The target is a bacterial S-adenosyl-l-methionine hydroxide adenosyltransferase C-terminal domain-containing protein.

Target sequence: MKVESSPLVVYNDDSITGRVVYIDSFGNAVTNIDKSLFDRVHRARNYTIYIQGPYSKIRYISSGYSSHYPGQIFALFNSLGLLELGVYQGNIATLENINTATEIKIRFDK

Starting antibody Fv, numbered sequentially along each chain: VH: EVQLLESGPGLVKPSQTLSLTCTVSGGSITARHQVWSWIRQHPGKGLEWIGYILPDGRSRYNPSLKSRVAMSVDTSKNQFSLTLSSVTAADTAVYYCARFDALLITWSIWGQGTLVTVSS VL: DIQMTQSPSSLSASVGDRVTIACRASQSISINLNWYQQKPGKAPKLLIYAASYLHSGVPSRFSGSGSGTDFTLTISSVRPEDFATYFCQQGNIDQSTFGQGTKVDIK

The two are predicted to dock like this:
């Protein structure tokens, strides 16, 4: 499996650390964490996605935008193949004070 | 090798709409991780980001230009386009299309640029 | 909105000189800082991304350093083809800002 990554993404057996690349017109945060890299490291384990530390956590990656409750923070892989974070019917960038200096960490359970 | 080429009129009168097209060759406009952008450079000055568009039509524009800018993509022609309405002499610049690489977080491929002059 | 300030705005150098160009961001951008070279009548050319990584095909005499708010581009021994204008750029695409440029002229 070909792994798409960047020197700005640090990973090991138990974690991936990337960053926000841009904020789209809906206020969703697009990261540099590629699906092929996630799939390589994931190995069918549970995981947690952290936004700016331990208080904002996402424990799953959705298949689409429309399967969420209003105000729910979500993650998905977008049409560019990149991990995207949002708030259903909201703006995650303003809600979580996200910009392109924001680090996004995924930790995989043992 | 991916290449980008800007095309469109080099002279536009004040109050008219500037229209440019970028043709992508040697690769697909739907390539993964790639974001399609317009950037301009005023004479003797620095670079100014105008906006970007994704193959699915999602776009974002520089707030200072947002009310006058529109972008579109035509995947069947492997092209993306820019319109800028109500132009003035301040819109005179070299206009570049560029490919942003979301993995490198930078513009890795640029067109050659096209000078657009706004003059009576 | 993040402002990028380059210094100096211009400099003169002789072939073989060591040249340094500074770029400062108005707030921390971590390592999300890129450097471009532009020659007259040409499009910008990517030199360095992520503060310190050389883009493919860029000569090793170019180097970048820094993180947070203060960044430096260095040309260890200037060659005739290096006389150009250099721009820094913070990596945020959606309000991307460039430094005003540093013109490097032959002395």
């Amino acid at each position: 499996m070909k792994v798409e990554s960047s020197p700005l993404v640090v990973y090991n057996d138990d974690s991936i650390t990337g960053r926000v690349v841009y904020i789209d017109s809906f206020g969703n945060a697009v990261t540099n964490i590629d699906k092929s890299l996630f799939d390589r490291v994931h190995r069918a384990r549970n995981y947690t996605i952290y936004i700016q530390g331990p208080y904002s956590k996402i424990r799953y990656i959705s298949s689409g935008y429309s399967s969420h409750y209003p105000g729910q923070i979500f993650a998905l892989f977008n049409s560019l193949g990149l991990l995207e974070l949002g708030v259903y019917q909201g703006n995650i960038a303003t809600l979580e004070n996200i910009n392109t200096a924001t680090e996004i960490k995924i930790r995989f359970d043992k | 090798e991916v290449q980008l080429l800007e095309s469109g009129p080099g002279l536009v009168k004040p109050s008219q709409t500037l229209s440019l097209t970028c043709t992508v060759s040697g690769g697909s406009i739907t390539a993964r991780h790639q974001v399609w952008s317009w950037i301009r450079q005023h004479p003797g000055k620095g670079l100014e980001w105008i906006g970007y568009i994704l193959p699915d039509g999602r776009s974002r524009y520089n707030p200072s230009l947002k009310s006058r800018v529109a972008m579109s993509v035509d995947t069947s022609k492997n092209q993306f386009s820019l319109t800028l309405s109500s132009v003035t002499a301040a819109d005179t610049a070299v206009y570049y299309c560029a490919r942003f690489d979301a993995l490198l977080i930078t513009w890795s491929i640029w067109g050659q640029g096209t000078l657009v002059t706004v003059s009576s | 909105d993040i402002q990028m300030t380059q210094s100096p705005s211009s400099l003169s150098a002789s072939v073989g000189d060591r040249v340094t160009i500074a770029c400062r961001a108005s707030q921390s951008i971590s390592i999300n800082l890129n450097w471009y070279q532009q020659k007259p009548g040409k499009a910008p050319k990517l030199l360095i991304y992520a503060a310190s990584y050389l883009h493919s095909g860029v000569p090793s005499r170019f180097s970048g350093s820094g993180s947070g708010t203060d960044f430096t581009l260095t040309i260890s021994s200037v060659r005739p083809e290096d006389f150009a204008t250099y721009f820094c750029q913070q990596g945020n695409i959606d309000q991307s800002t460039f430094g005003q440029g540093t013109k490097v002229d032959i002395k």

All structures and binding outcomes here are computed predictions, with no experiments behind them.

## Step 1: VL Y53D

VL Y53, in CDR-L2, rests against target P7. Suppose Y53D were present: would the antibody be a poorer binder than the baseline, our starting design?

Yes, a far poorer one is predicted, and the baseline stands. No reliable pose emerges. Aromatic rings stack well on proline, and a short, charged aspartate probably cannot replace that surface.

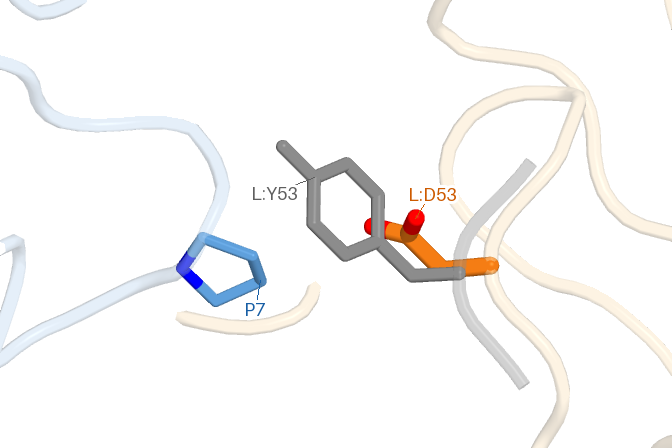
VL Y53D beside target P7, with the old side chain gray, the new one orange and the target blue. Each close-up shows one of several predicted models, with close polar atoms joined by dashes; the text follows the consensus of the predictions, so the two can differ.

## Step 2: VH R60Y and VL N92Y

VH R60 hydrogen-bonds to the backbone of target I23 and D24, while VL N92 lies against target T100. Would swapping in tyrosine at both be an upgrade?

No, it is a predicted downgrade, so neither is kept. The binding pose is uncertain, and either substitution could be responsible.

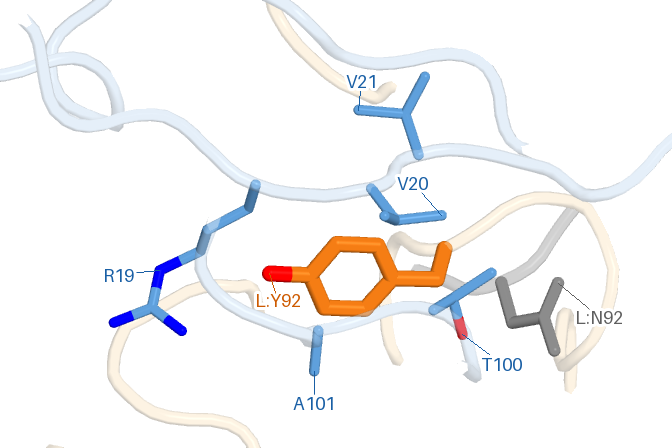
VL N92Y near target R19, V21 and T100.

## Step 3: VL S30N

VL S30, in CDR-L1, only grazes target R19. Is the antibody a worse binder after S30N?

Yes, it is expected to bind worse, and serine stays. There is no dependable pose to inspect, and such a faint original contact does not explain the loss.

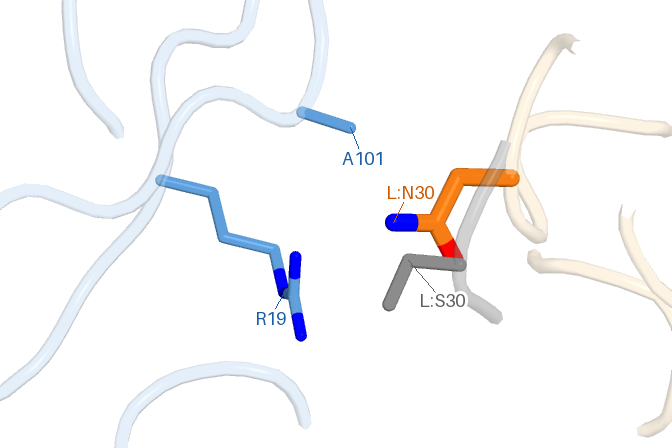
VL S30N near target R19 and A101.

## Step 4: VL N32S

VL N32, in the same loop, brushes target L8, R19 and T100. How does N32S stack up against the baseline?

It falls behind in predicted binding and is dropped. Its placement on the target is unresolved, leaving the cause unclear.

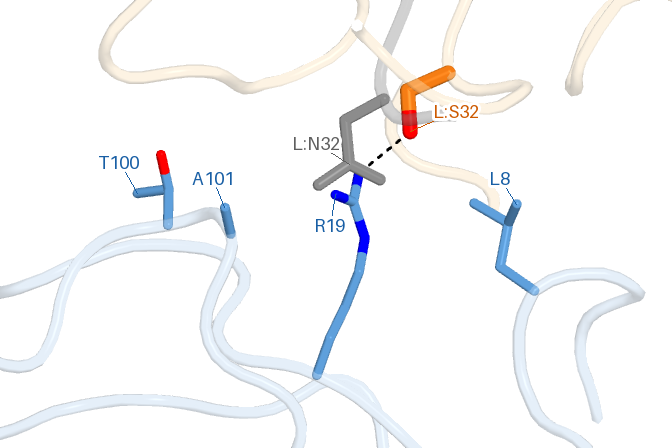
VL N32S among target L8, R19 and T100.

## Step 5: VH R60Y

Suppose R60Y were present alone, replacing the CDR-H2 arginine that reaches the backbone of target I23 and D24. Would binding be poorer?

Yes, poorer binding is predicted, with no trustworthy pose, so arginine stays. Its long, flexible side chain is well suited to donating hydrogen bonds to backbone carbonyls, which a rigid tyrosine may struggle to reach. This substitution could account for step 2, leaving the effect of VL N92Y unknown.

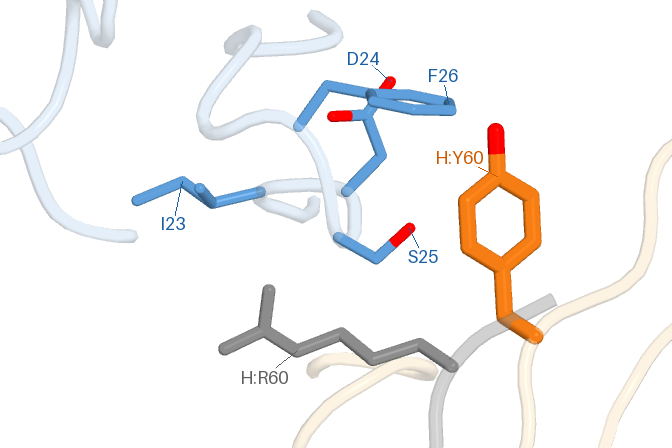
VH R60Y beside target I23, D24, S25 and F26.

## Step 6: VL Y53W

Suppose someone swapped tryptophan for VL Y53, the ring lying on target P7. Would that be an upgrade?

No, the prediction is a downgrade, and the baseline holds. The pose is again uncertain. With both aspartate and tryptophan faring worse, the site seems to favor tyrosine's particular size and shape.

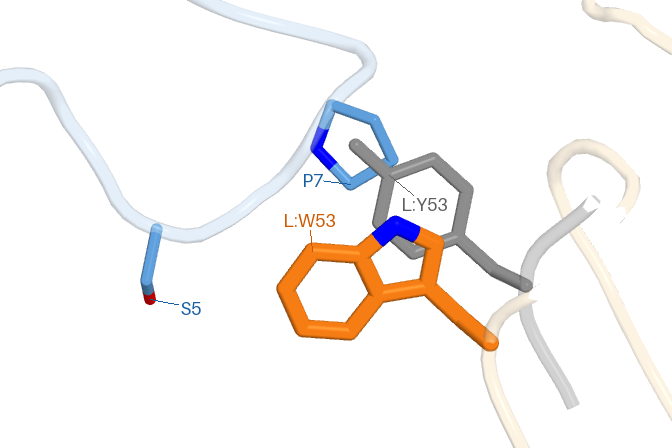
VL Y53W near target S5 and P7.

## Step 7: VH P55H

VH P55, in CDR-H2, makes no lasting contact with the target. Is the antibody a worse binder after P55H?

No, it is predicted to bind better, and this becomes the baseline. VH H55 hydrogen-bonds to the backbone of target S79. The likely benefit is a new polar contact from an idle position, though removing proline may also relax the loop.

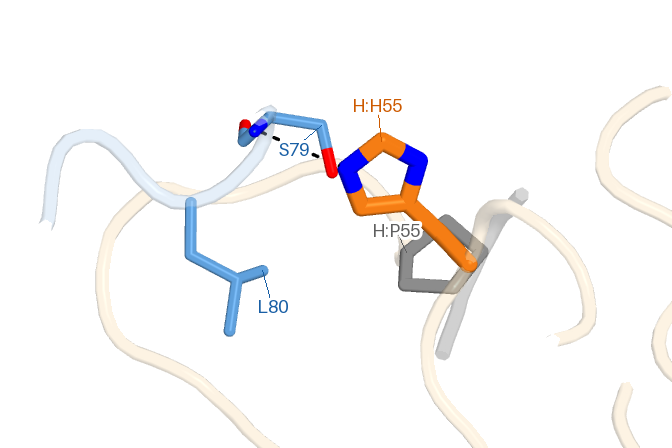
VH P55H beside target S79 and L80.

## Step 8: VH H33A and VL N32T

VH H33, in CDR-H1, hydrogen-bonds to target D34, presses against D34 and L82, and shares a backbone hydrogen bond with L80. VL N32 has no steady contact in this baseline. How does H33A with N32T stack up?

It comes out ahead in predicted binding, and both are carried forward. VH A33 gives up target D34 but retains the L80 bond and L82 contact. VL T32 just grazes target R19, and VH H55 now also leans on target S79. The histidine at VH 33 appears dispensable, but neither substitution can be credited alone.

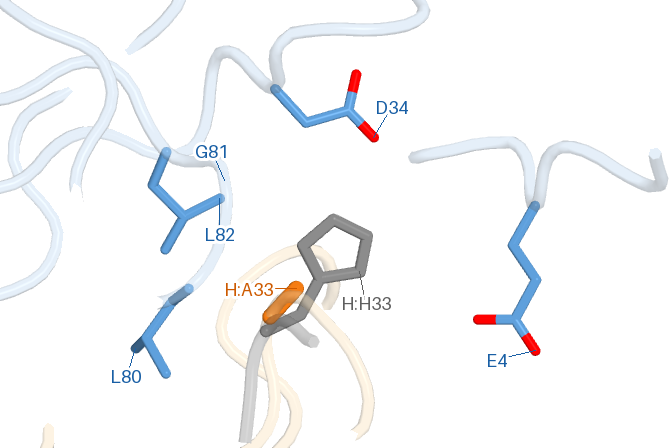
VH H33A among target D34, L80 and L82.

## Step 9: VH L103F and VL D94E

VH L103, in CDR-H3, touches target N32 and D34, and its backbone hydrogen-bonds to S6. VL D94 touches target Y22 and hydrogen-bonds to the I23 backbone. Suppose L103F and D94E were present: would binding be poorer?

Yes, it is modelled as poorer, and both are discarded. VH F103 keeps the S6 bond and sits against target E4 and D34. VL E94 touches target Y22 and I23 but loses the hydrogen bond, perhaps because glutamate is too long. Either change could be at fault.

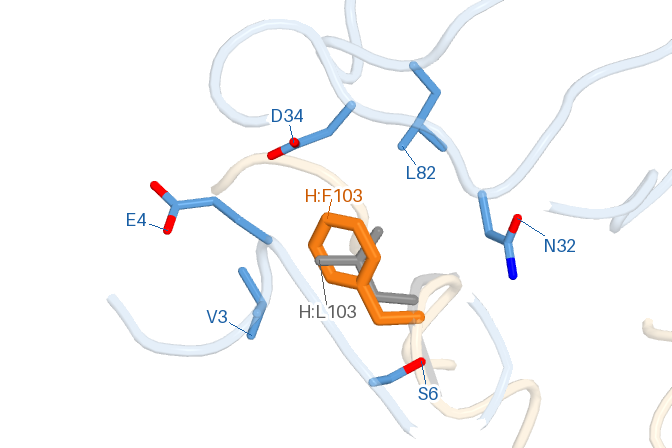
VH L103F near target E4, S6, N32 and D34.

## Step 10: VH D101K

VH D101, in CDR-H3, has no stable target contact. Would swapping in lysine be an upgrade?

No, a large downgrade is predicted, and aspartate stays. No convincing pose is found, and direct contacts offer no explanation. Reversing the charge may disturb the loop that positions VH F100, L103 and I105.

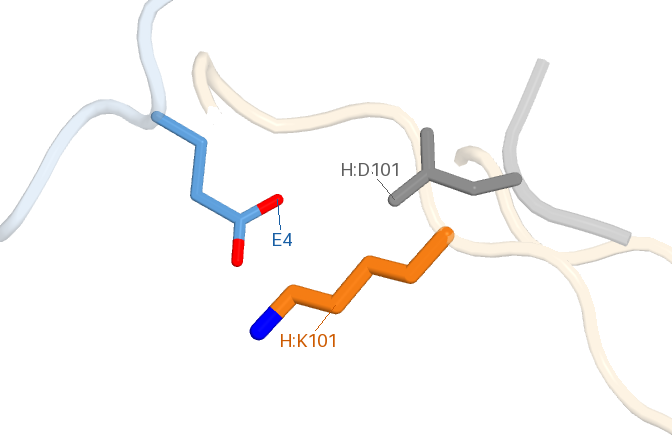
VH D101K near target E4, with the variant laid onto the earlier design's pose.

## Step 11: VH D56N and VL I93L

VH D56 touches and hydrogen-bonds to target S79, while VL I93, in CDR-L3, rests on target Y22. Is binding worse after D56N and I93L?

No, it is predicted to be about the same, so the baseline is unchanged. VH N56 keeps the hydrogen bond but loses the close packing, and VL L93 still meets target Y22. Nearby, VH R58 gains contact with target F26 and loses its salt bridge to E84. The substitutions could be individually neutral or could cancel out.

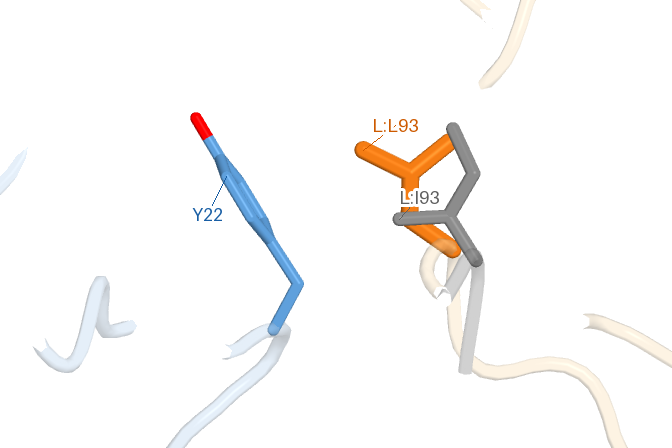
VL I93L beside target Y22.

## Step 12: VH R60I and VH F100K

VH R60 hydrogen-bonds to the target I23 backbone, and VH F100 covers target V21. How does R60I with F100K stack up?

It lands far behind in predicted binding, and neither is kept. VH I60 touches target Y22, but its side chain cannot hydrogen-bond, and VH K100 finds no steady partner. Neighbors rearrange: some contacts appear, but VH Y52 leaves target Y22 and VH R58 loses its bond to target Y65. Removing a polar anchor and putting charge by a hydrophobic patch are both plausible costs.

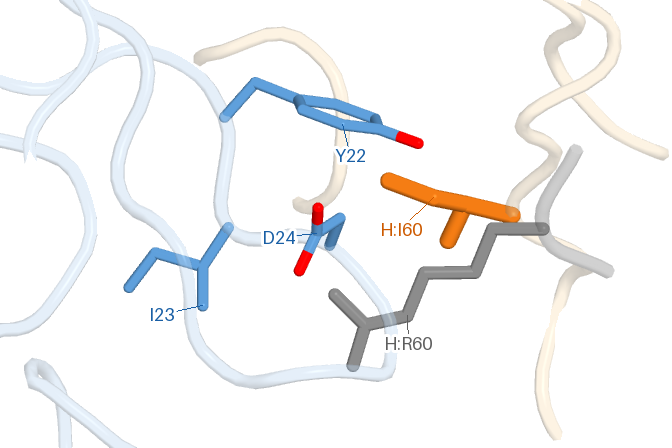
VH R60I near target Y22, I23 and D24.

## Step 13: VL I93L

Suppose VL I93, against target Y22, became leucine with nothing else changed. Would binding be poorer?

No, better binding is predicted, giving a new baseline. VL L93 still rests on Y22, while VH L103 loses its bond to target S6 and VL D94 its contact with Y22. The contacts do not explain the gain, though leucine's branching may fit the ring better. In hindsight, VH D56N probably offset this benefit in step 11.

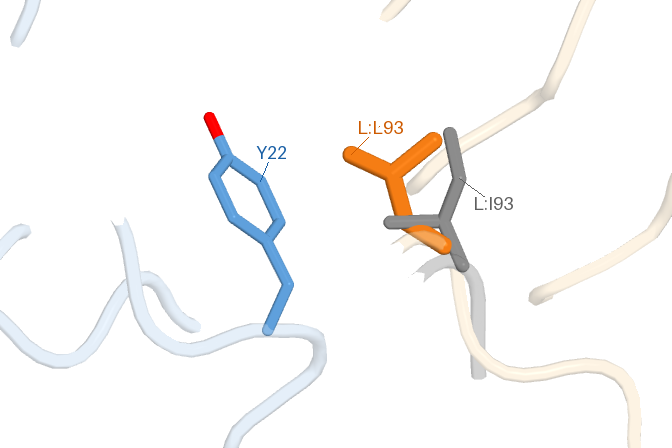
VL I93L against target Y22.

## Step 14: VL L93F

VL L93 now sits on target Y22. Would swapping in phenylalanine be an upgrade?

No, it is a computed downgrade, and leucine stays. VL F93 reaches target V21 as well as Y22. Since leucine beats both isoleucine and phenylalanine, shape seems to matter more than added surface.

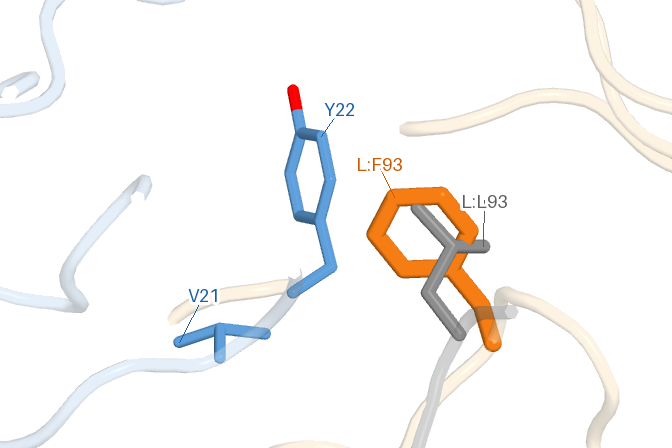
VL L93F beside target V21 and Y22.

## Step 15: VH R32H

VH R32, in CDR-H1, forms a salt bridge with target D34. Is binding worse after R32H?

No, the prediction is about the same, and the baseline keeps arginine. VH H32 hydrogen-bonds to target D34 and nestles against D34 and G81, which may compensate for the lost salt bridge.

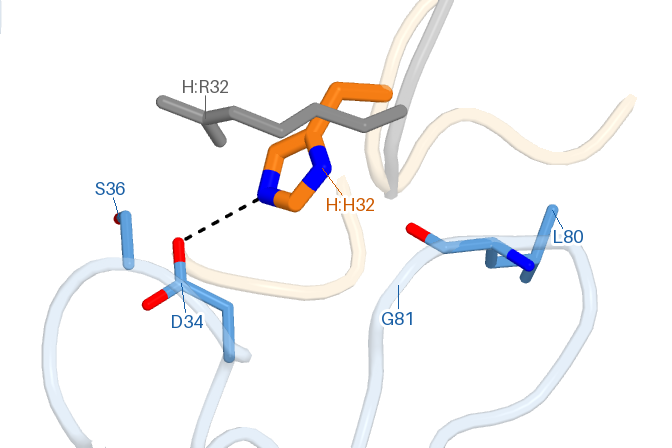
VH R32H near target D34, S36, L80 and G81.

## What the target wants

The best design carries VH H33A and P55H with VL N32T and I93L. It is predicted to bind far better than the start, with moderate confidence in its interface.

Final sequence: VH: EVQLLESGPGLVKPSQTLSLTCTVSGGSITARAQVWSWIRQHPGKGLEWIGYILHDGRSRYNPSLKSRVAMSVDTSKNQFSLTLSSVTAADTAVYYCARFDALLITWSIWGQGTLVTVSS VL: DIQMTQSPSSLSASVGDRVTIACRASQSISITLNWYQQKPGKAPKLLIYAASYLHSGVPSRFSGSGSGTDFTLTISSVRPEDFATYFCQQGNLDQSTFGQGTKVDIK

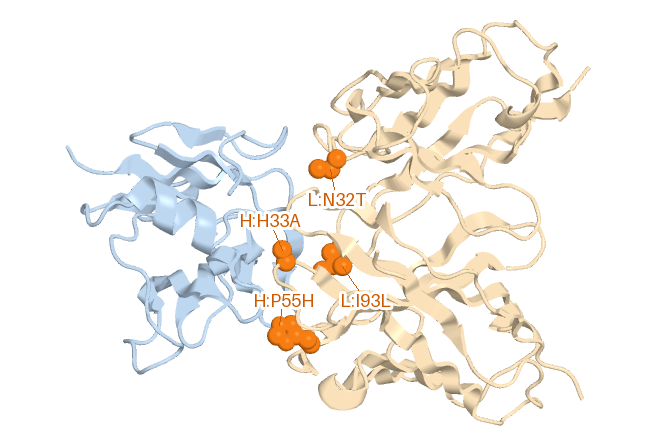
The final complex, with the target pale blue, the antibody pale orange and side chains that differ from the start shown as orange spheres.

The predictions favor well-fitted hydrophobic and aromatic contacts: tyrosine at VL 53 on target P7, and leucine at VL 93 on target Y22. VH F100 and I105 cover target V21, and VH Y52 also meets Y22, though none was tested alone.

Around these, the predictions favor polar partners: VH R60 for the target I23 backbone, VH H55 and probably D56 for target S79, and arginine or histidine at VH 32 for target D34. VH R58 links to target Y65 and E84 throughout the final model's polar edge, while alanine at VH 33 suffices for the backbone bond to target L80.

They argue against larger rings at VL 53 and 93, aspartate at VL 53, tyrosine at VH 60 and lysine at VH 101. Even positions with little contact deserve care, since VL S30N and N32S both lower predicted binding.